# Designing a minibinder against pyrrolidone-carboxylate peptidase

The target was pyrrolidone-carboxylate peptidase from Brachyspira hyodysenteriae.

Target sequence: MKALITGFEPFDKEEINPSWEAVSSLHNNIDDIEIIKLKLPTVFKKSYEKLFDSLENIKPDIVICVGQAGGRYEISLERVAVNIDDAGIKDNEGNQPIDEIIFNDGENAYFSRLPIKRIKEELNKISIPSAVSNTAGTFVCNHIMYSLLYYIKKNNLNIKGGFIHVPYITEQILDKPNTPYMTKDMIVKALEVIIKTSLYN

Starting binder sequence: SREDLLADLDDDGEIERVIEEMLAEIEREHGFRISPRLREVATAVMFVERQQMRREGDFSLAALRAFAVDILRDFHR

Computed backbone of the complex, before any changes:
């Protein structure tokens, strides 16, 4: 079995992105699952172009996109992606789409293909806090989640896919008083559980 | 109440109208300003979530309304 796990490059004046720090720290294999890691640009359109190219070449059994959600205490299991780019800041190439449709021939929303409620239960068993999140926002994270699910649906693929938001890690909050975080090791462990729970049902 | 009917309605058009009324009520209560395009997306998302809750046998009006508040807050300009 092959798992494609993505993280994002740093953005918005951060020197690191916890999603990539965690994804790049995964072992190359978990049991009989090969882990293929992909770093995505934090750039509208270019992010899904890179993702789609990798999906075509790798043909994974599962795709999990991981992104940063600063200020959260917990792993966020994203339930839904919506067909709108509506950016409150510029991406890493200066794009700032406002109320723009991602794909004109796509549905208004696509729902995660991960077993997010079961994942929450499994994470709770190992004392890693998580929640089902009802919105992934309307920035690059939602953009990639929507694009992934659109691609799966449009091409009638039998693969699992979804998006996970992770908090800041410890090195990001040293100069941010009263700021929630999660250690990188906890995030890596959470990702391992998410991969196994999603593939082994 | 009209919101209580969401548990039992089977007509898609009636379900959508009741959802639209609930969203409009939430917009007024919270002072949200939602574009027509984003309201259309919110209605579609809420319809699918309601159907999923019913299929799983765990429909909760409070949970559906909380989901609506989360979505509209995110869409607020």
């Amino acid at each position: 079995m092959k798992a494609l796990i993505t993280g994002f490059e740093p953005f918005d004046k951060e020197e690191i992105n916890p999603s990539w720090e965690a994804v790049s720290s995964l072992h190359n294999n978990i049991d009989d699952i090969e882990i293929i890691k992909l770093k995505l640009p934090t750039v509208f359109k270019k992010s899904y172009e890179k993702l789609f190219d990798s999906l075509e070449n790798i043909k994974p059994d599962i795709v999990i996109c991981v992104g940063q959600a600063g200020g959260r205490y917990e792993i966020s299991l994203e339930r839904v992606a919506v067909n709108i780019d509506d950016a409150g800041i510029k991406d890493n190439e200066g794009n700032q789409p406002i109320d723009e449709i991602i794909f004109n021939d796509g549905e208004n929303a696509y729902f995660s293909r991960l077993p997010i409620k079961r994942i929450k239960e499994e994470l709770n068993k190992i004392s890693i806090p998580s929640a089902v999140s009802n919105t992934a926002g309307t920035f690059v994270c939602n953009h990639i989640m929507y694009s992934l699910l659109y691609y799966i649906k449009k091409n009638n693929l039998n693969i699992k896919g979804g998006f996970i938001h992770v908090p800041y890690i410890t090195e990001q909050i040293l100069d941010k008083p009263n700021t929630p975080y999660m250690t990188k090791d906890m995030i890596v462990k959470a990702l391992e559980v998410i991969i196994k729970t999603s593939l082994y049902n | 109440s009209r919101e209580d009917l969401l548990a039992d309605l089977d007509d898609d058009g009636e379900i959508e109208r009741v959802i639209e009324e609930m969203l409009a009520e939430i917009e007024r209560e919270h002072g949200f300003r939602i574009s027509p395009r984003l309201r259309e997306v919110a209605t579609a998302v809420m319809f699918v979530e309601r159907q999923q809750m019913r299929r799983e046998g765990d429909f909760s009006l409070a949970a559906l309304r909380a989901f609506a508040v989360d979505i509209l807050r995110d869409f607020h300009r």

All structures, and the effect of every edit, were inferred from computational predictions rather than measured.

## The surface around target R79 and F111

The thing to know about V48M, in binder helix 3, is that it left the predicted interaction with the target about the same. Valine had rested against target F111, and the longer methionine also reached target A109. Elsewhere, binder S35 gained a hydrogen bond to target D99, while salt bridges to target K117 and D86 disappeared. These changes may have offset one another. The starting design remained the reference, the best design so far and the basis for the next variant.

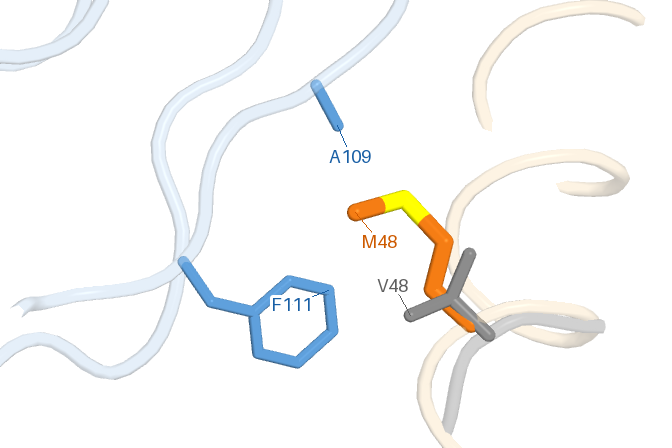
V48M beside target A109 and F111, with the old side chain gray, the new one orange and target residues blue. Each close-up shows one of several predicted models, with close polar atoms joined by dashes; the description keeps to bonds found in a majority of the models.

Note on F67E, in helix 4: predicted binding went down. Phenylalanine had packed against target R79 and N134, and with glutamate the binder could not be placed reliably on the target. An acid might seem a natural partner for arginine, but the result suggested that this site depended on a broad, nonpolar ring. The reference kept F67.

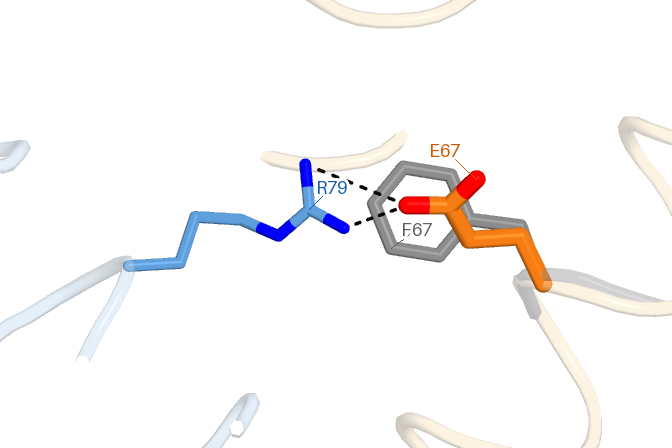
F67E and target R79, with the old binder laid onto the new pose.

When E49F, in helix 3, was evaluated, the result was predicted to be a far tighter binder than the reference. Glutamate had lain against target R79 and formed a salt bridge with it. Phenylalanine gave up the bridge, kept the packing and added target F111, which binder F67 now touched too. An exposed salt bridge often yields little, because both charges must shed water to form it. The gain could therefore have come from removing the acid as well as from adding the ring. This variant became the reference.

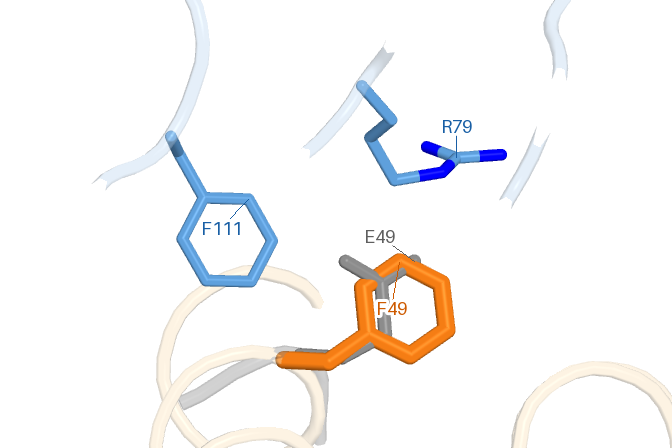
E49F with target R79 and F111.

## Helix 3 and the loop leading into it

The S35T variant, edited in the loop before helix 3, showed greatly reduced binding in the prediction. Serine and threonine both only grazed target D99, so their own contacts did not explain the drop. Elsewhere, some new contacts formed, but binder R37, V41 and F67 lost their packing against target I84, V82 and R79, respectively. The branched threonine may have altered the loop and shifted how the helices sat. S35 was retained.

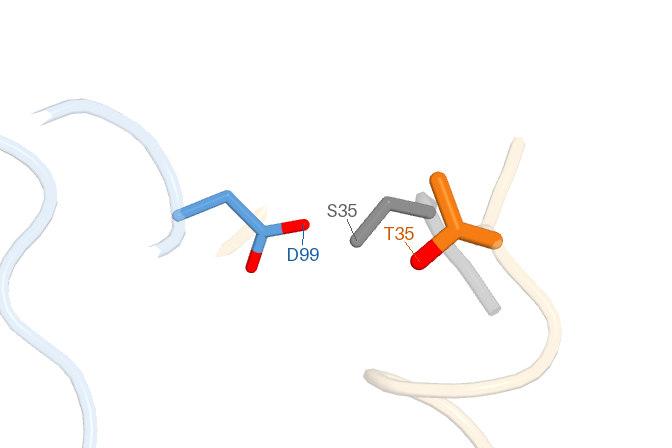
S35T with target D99.

The main point about L38K, near the start of helix 3, is that it greatly strengthened the modelled interaction. Leucine had touched only target I84. Lysine kept that contact, extended to target D86 and D99, and formed a salt bridge with D86. It plausibly suited a place where a nonpolar patch met acidic residues, offering its hydrocarbon stem to one and its charged tip to the other. Binder F75 also gained contact with target I84, while binder R37 left that residue and gained a hydrogen bond to the backbone of target N83. The edit was carried forward.

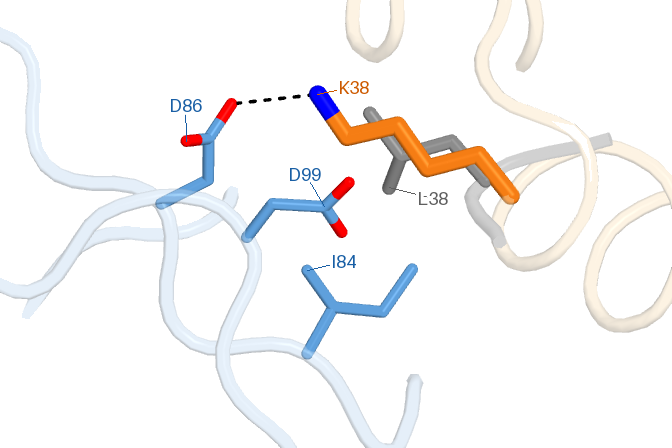
L38K with target I84, D86 and D99.

Note on E25S+R39F+A44D+R55E, spanning helices 2 and 3: computed binding went up slightly. Only position 44 had a lasting contact with the target before or after. Alanine had packed against target N108, and aspartate added a hydrogen bond, a natural pairing of a carboxylate with an amide. That bond may have helped, but the edits arrived together and none could be credited alone. All four entered the reference.

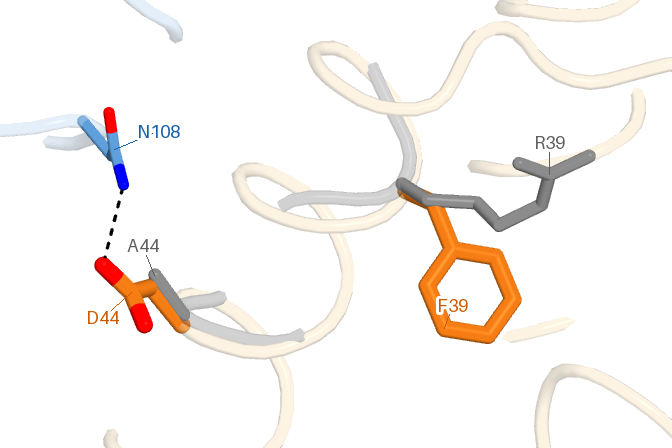
A44D and R39F, with target N108.

Next under evaluation was R37Y+K38R+V41E+F75I, in helices 3 and 4, and the variant was predicted to bind far more loosely than the reference. Binder R37 had hydrogen-bonded to the backbone of target N83, touched target I101 and paired its charge with target D99, while binder K38 paired with target D86. Binder V41 and F75 had both covered target V82 and I84. After the edits, no dependable bound arrangement emerged. Putting glutamate against a nonpolar patch was one plausible cause and losing the arginine at 37 another, but the variant could not separate the four effects. All were discarded.

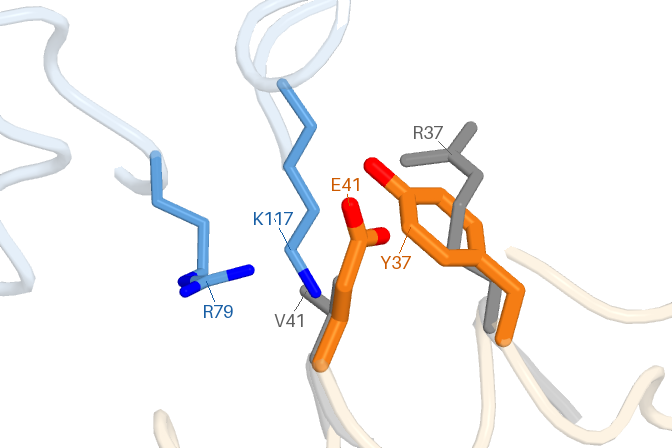
R37Y and V41E with target R79 and K117, the old binder laid onto the new pose.

## Helix 4 and the loop before it

The F67Y variant showed reduced predicted binding. In the reference, this helix 4 phenylalanine lay against target R79, V80, F111 and N134. Tyrosine gained a hydrogen bond to the backbone of target N134 but lost V80 and F111, as did binder V45. Another new hydrogen bond, from binder R77 to target T138, apparently did not make up the difference. Taken with F67E, this suggested that position 67 favored a ring with no polar group. The reference was unchanged.

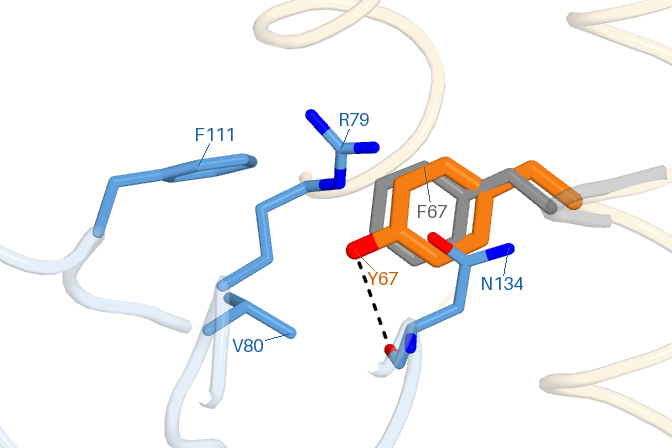
F67Y with target R79, V80, F111 and N134.

The thing to know about D58Y, in the loop between helices 3 and 4, is that it left the computed interaction essentially alone. Aspartate had formed a salt bridge with target K117, whereas tyrosine found no consistent partner. The bridge seemed to contribute little, perhaps because binder E56 also paired with that lysine. The edit was not kept.

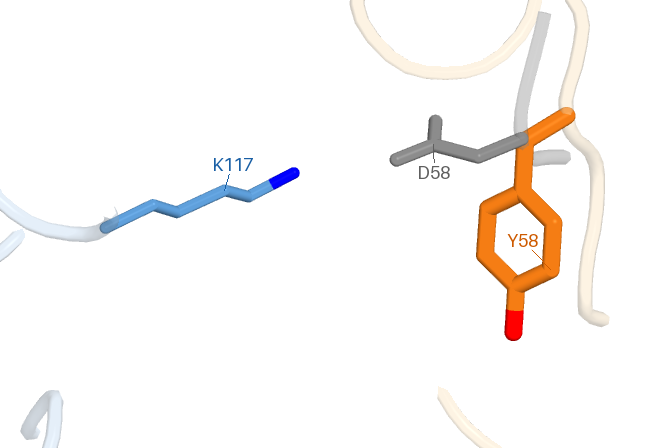
D58Y with target K117.

Note on D74S, in helix 4: expected binding stayed about where it was. Serine, like aspartate, both touched target T135 and hydrogen-bonded to it. A small hydroxyl could apparently stand in for the carboxylate, implying that the negative charge was dispensable. The reference retained D74.

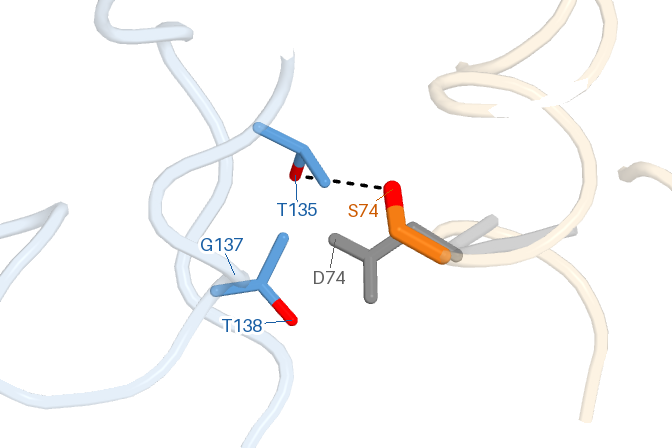
D74S with target T135, G137 and T138.

## Helix 3 facing target F111 and K117

When F49S was evaluated, the variant was predicted to bind about as tightly as the reference. Phenylalanine had packed against target R79 and F111, which serine scarcely reached, and binder V45 and F67 also lost contact with F111. Since the ring could go at no clear cost, the earlier gain from E49F may have owed more to removing glutamate. Alternatively, the edits adopted in between may have made the ring less important. F49 stayed in the reference.

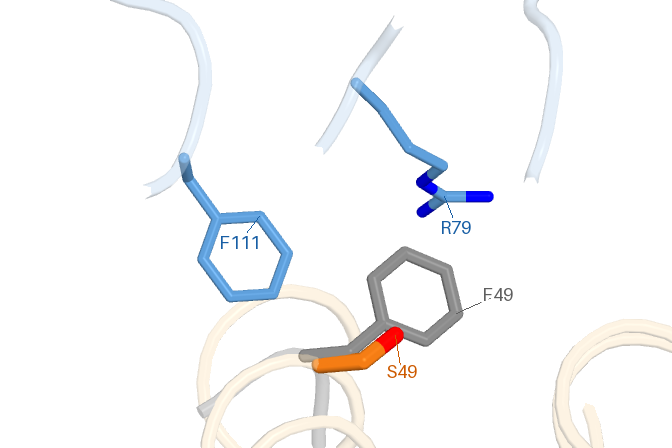
F49S with target R79 and F111.

The E56Y variant, edited at the end of helix 3, showed essentially unchanged binding in the prediction. The salt bridge from glutamate to target K117 was lost, and tyrosine made no persistent contact in its place. As with D58Y, one bridge to this lysine appeared expendable, although no variant replaced both acids. The edit was set aside.

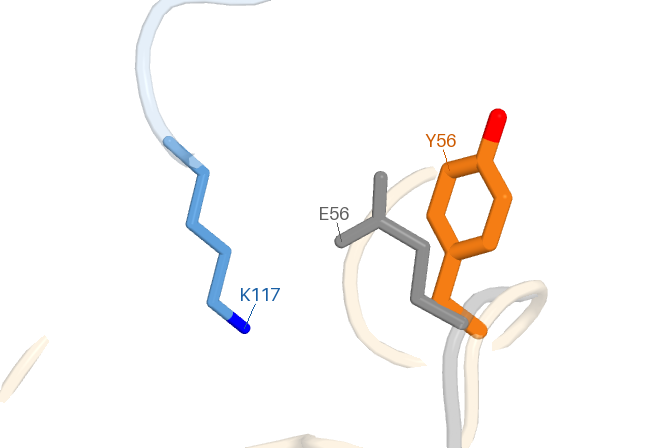
E56Y with target K117.

The main point about V45A, midway along helix 3, is that it made little difference to the modelled interaction. Valine had sat against target V80 and F111, while the smaller alanine only brushed target A109 and F111. Neighbors such as binder F49 and F67 may have covered enough of this nonpolar surface to make up for it. The reference kept V45.

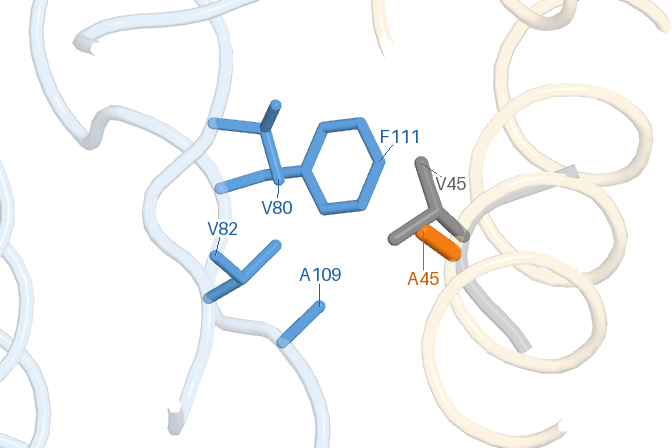
V45A with target V80, V82, A109 and F111.

## The target loops bearing T135 and D86

Note on D74I, in helix 4: predicted binding held roughly steady. Isoleucine could not make aspartate's hydrogen bond to target T135, but it still packed there and also reached target G137. With acidic, small polar and branched nonpolar side chains all faring alike, position 74 appeared tolerant. The edit was not adopted.

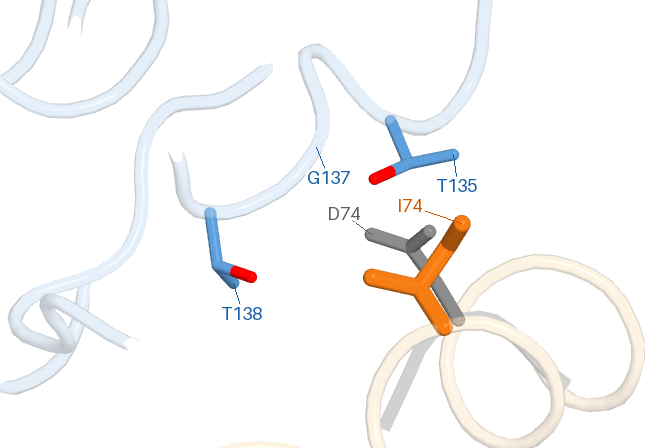
D74I with target T135, G137 and T138.

On evaluation, R77Y, at the binder's C terminus, gave a variant expected to bind about as tightly as the reference. Arginine had lain against target D86 in a salt bridge, whereas tyrosine did not settle on the target. Chain ends are often mobile, and binder K38 already paired with that aspartate, either of which could explain why the loss mattered little. R77 was retained.

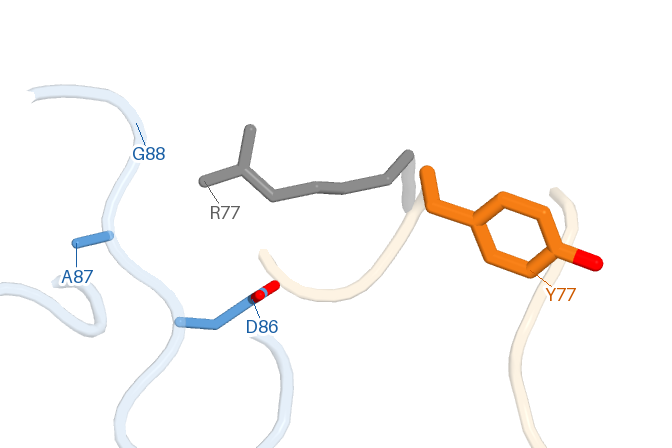
R77Y with target D86, A87 and G88.

## The interface as a whole

The best design carried E25S+L38K+R39F+A44D+E49F+R55E. It was predicted to bind far better than the starting design, and its interface was modelled with confidence.

Final binder sequence: SREDLLADLDDDGEIERVIEEMLASIEREHGFRISPRKFEVATDVMFVFRQQMREEGDFSLAALRAFAVDILRDFHR

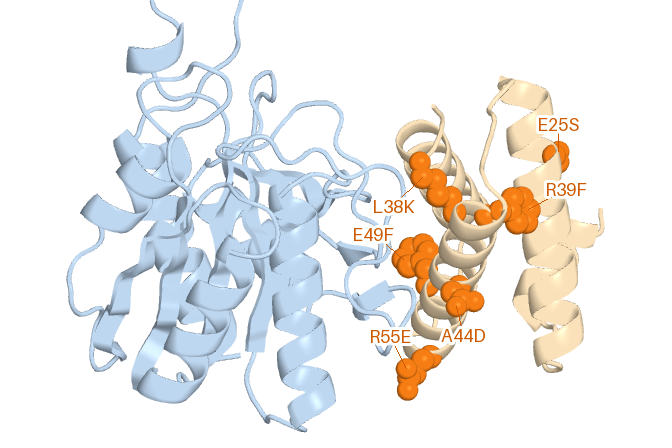
The whole final complex, with the target pale blue, the binder pale orange and side chains that differ from the start as orange spheres.

The predictions favored a nonpolar core on helices 3 and 4, bordered by positive charge facing the target's acidic loop residues. Binder V41 and F75 covered target V82 and I84, while binder R37 and K38 paired with target D99 and D86. Of these four positions, only 38 was edited alone, and there the long, positively charged lysine was strongly preferred to leucine. Around target R79 and F111, the predictions favored phenylalanine at binder position 67 and an uncharged residue at 49, where serine served about as well as phenylalanine in the final background. Aspartate at 44 fitted beside target N108, though its own benefit was unresolved.

Binder positions 45, 48, 56, 58, 74 and 77 tolerated the single edits tried, with no clear predicted gain. The changes to avoid, according to the predictions, were glutamate or tyrosine at 67, glutamate at 49, threonine in place of S35, and the combination R37Y+K38R+V41E+F75I.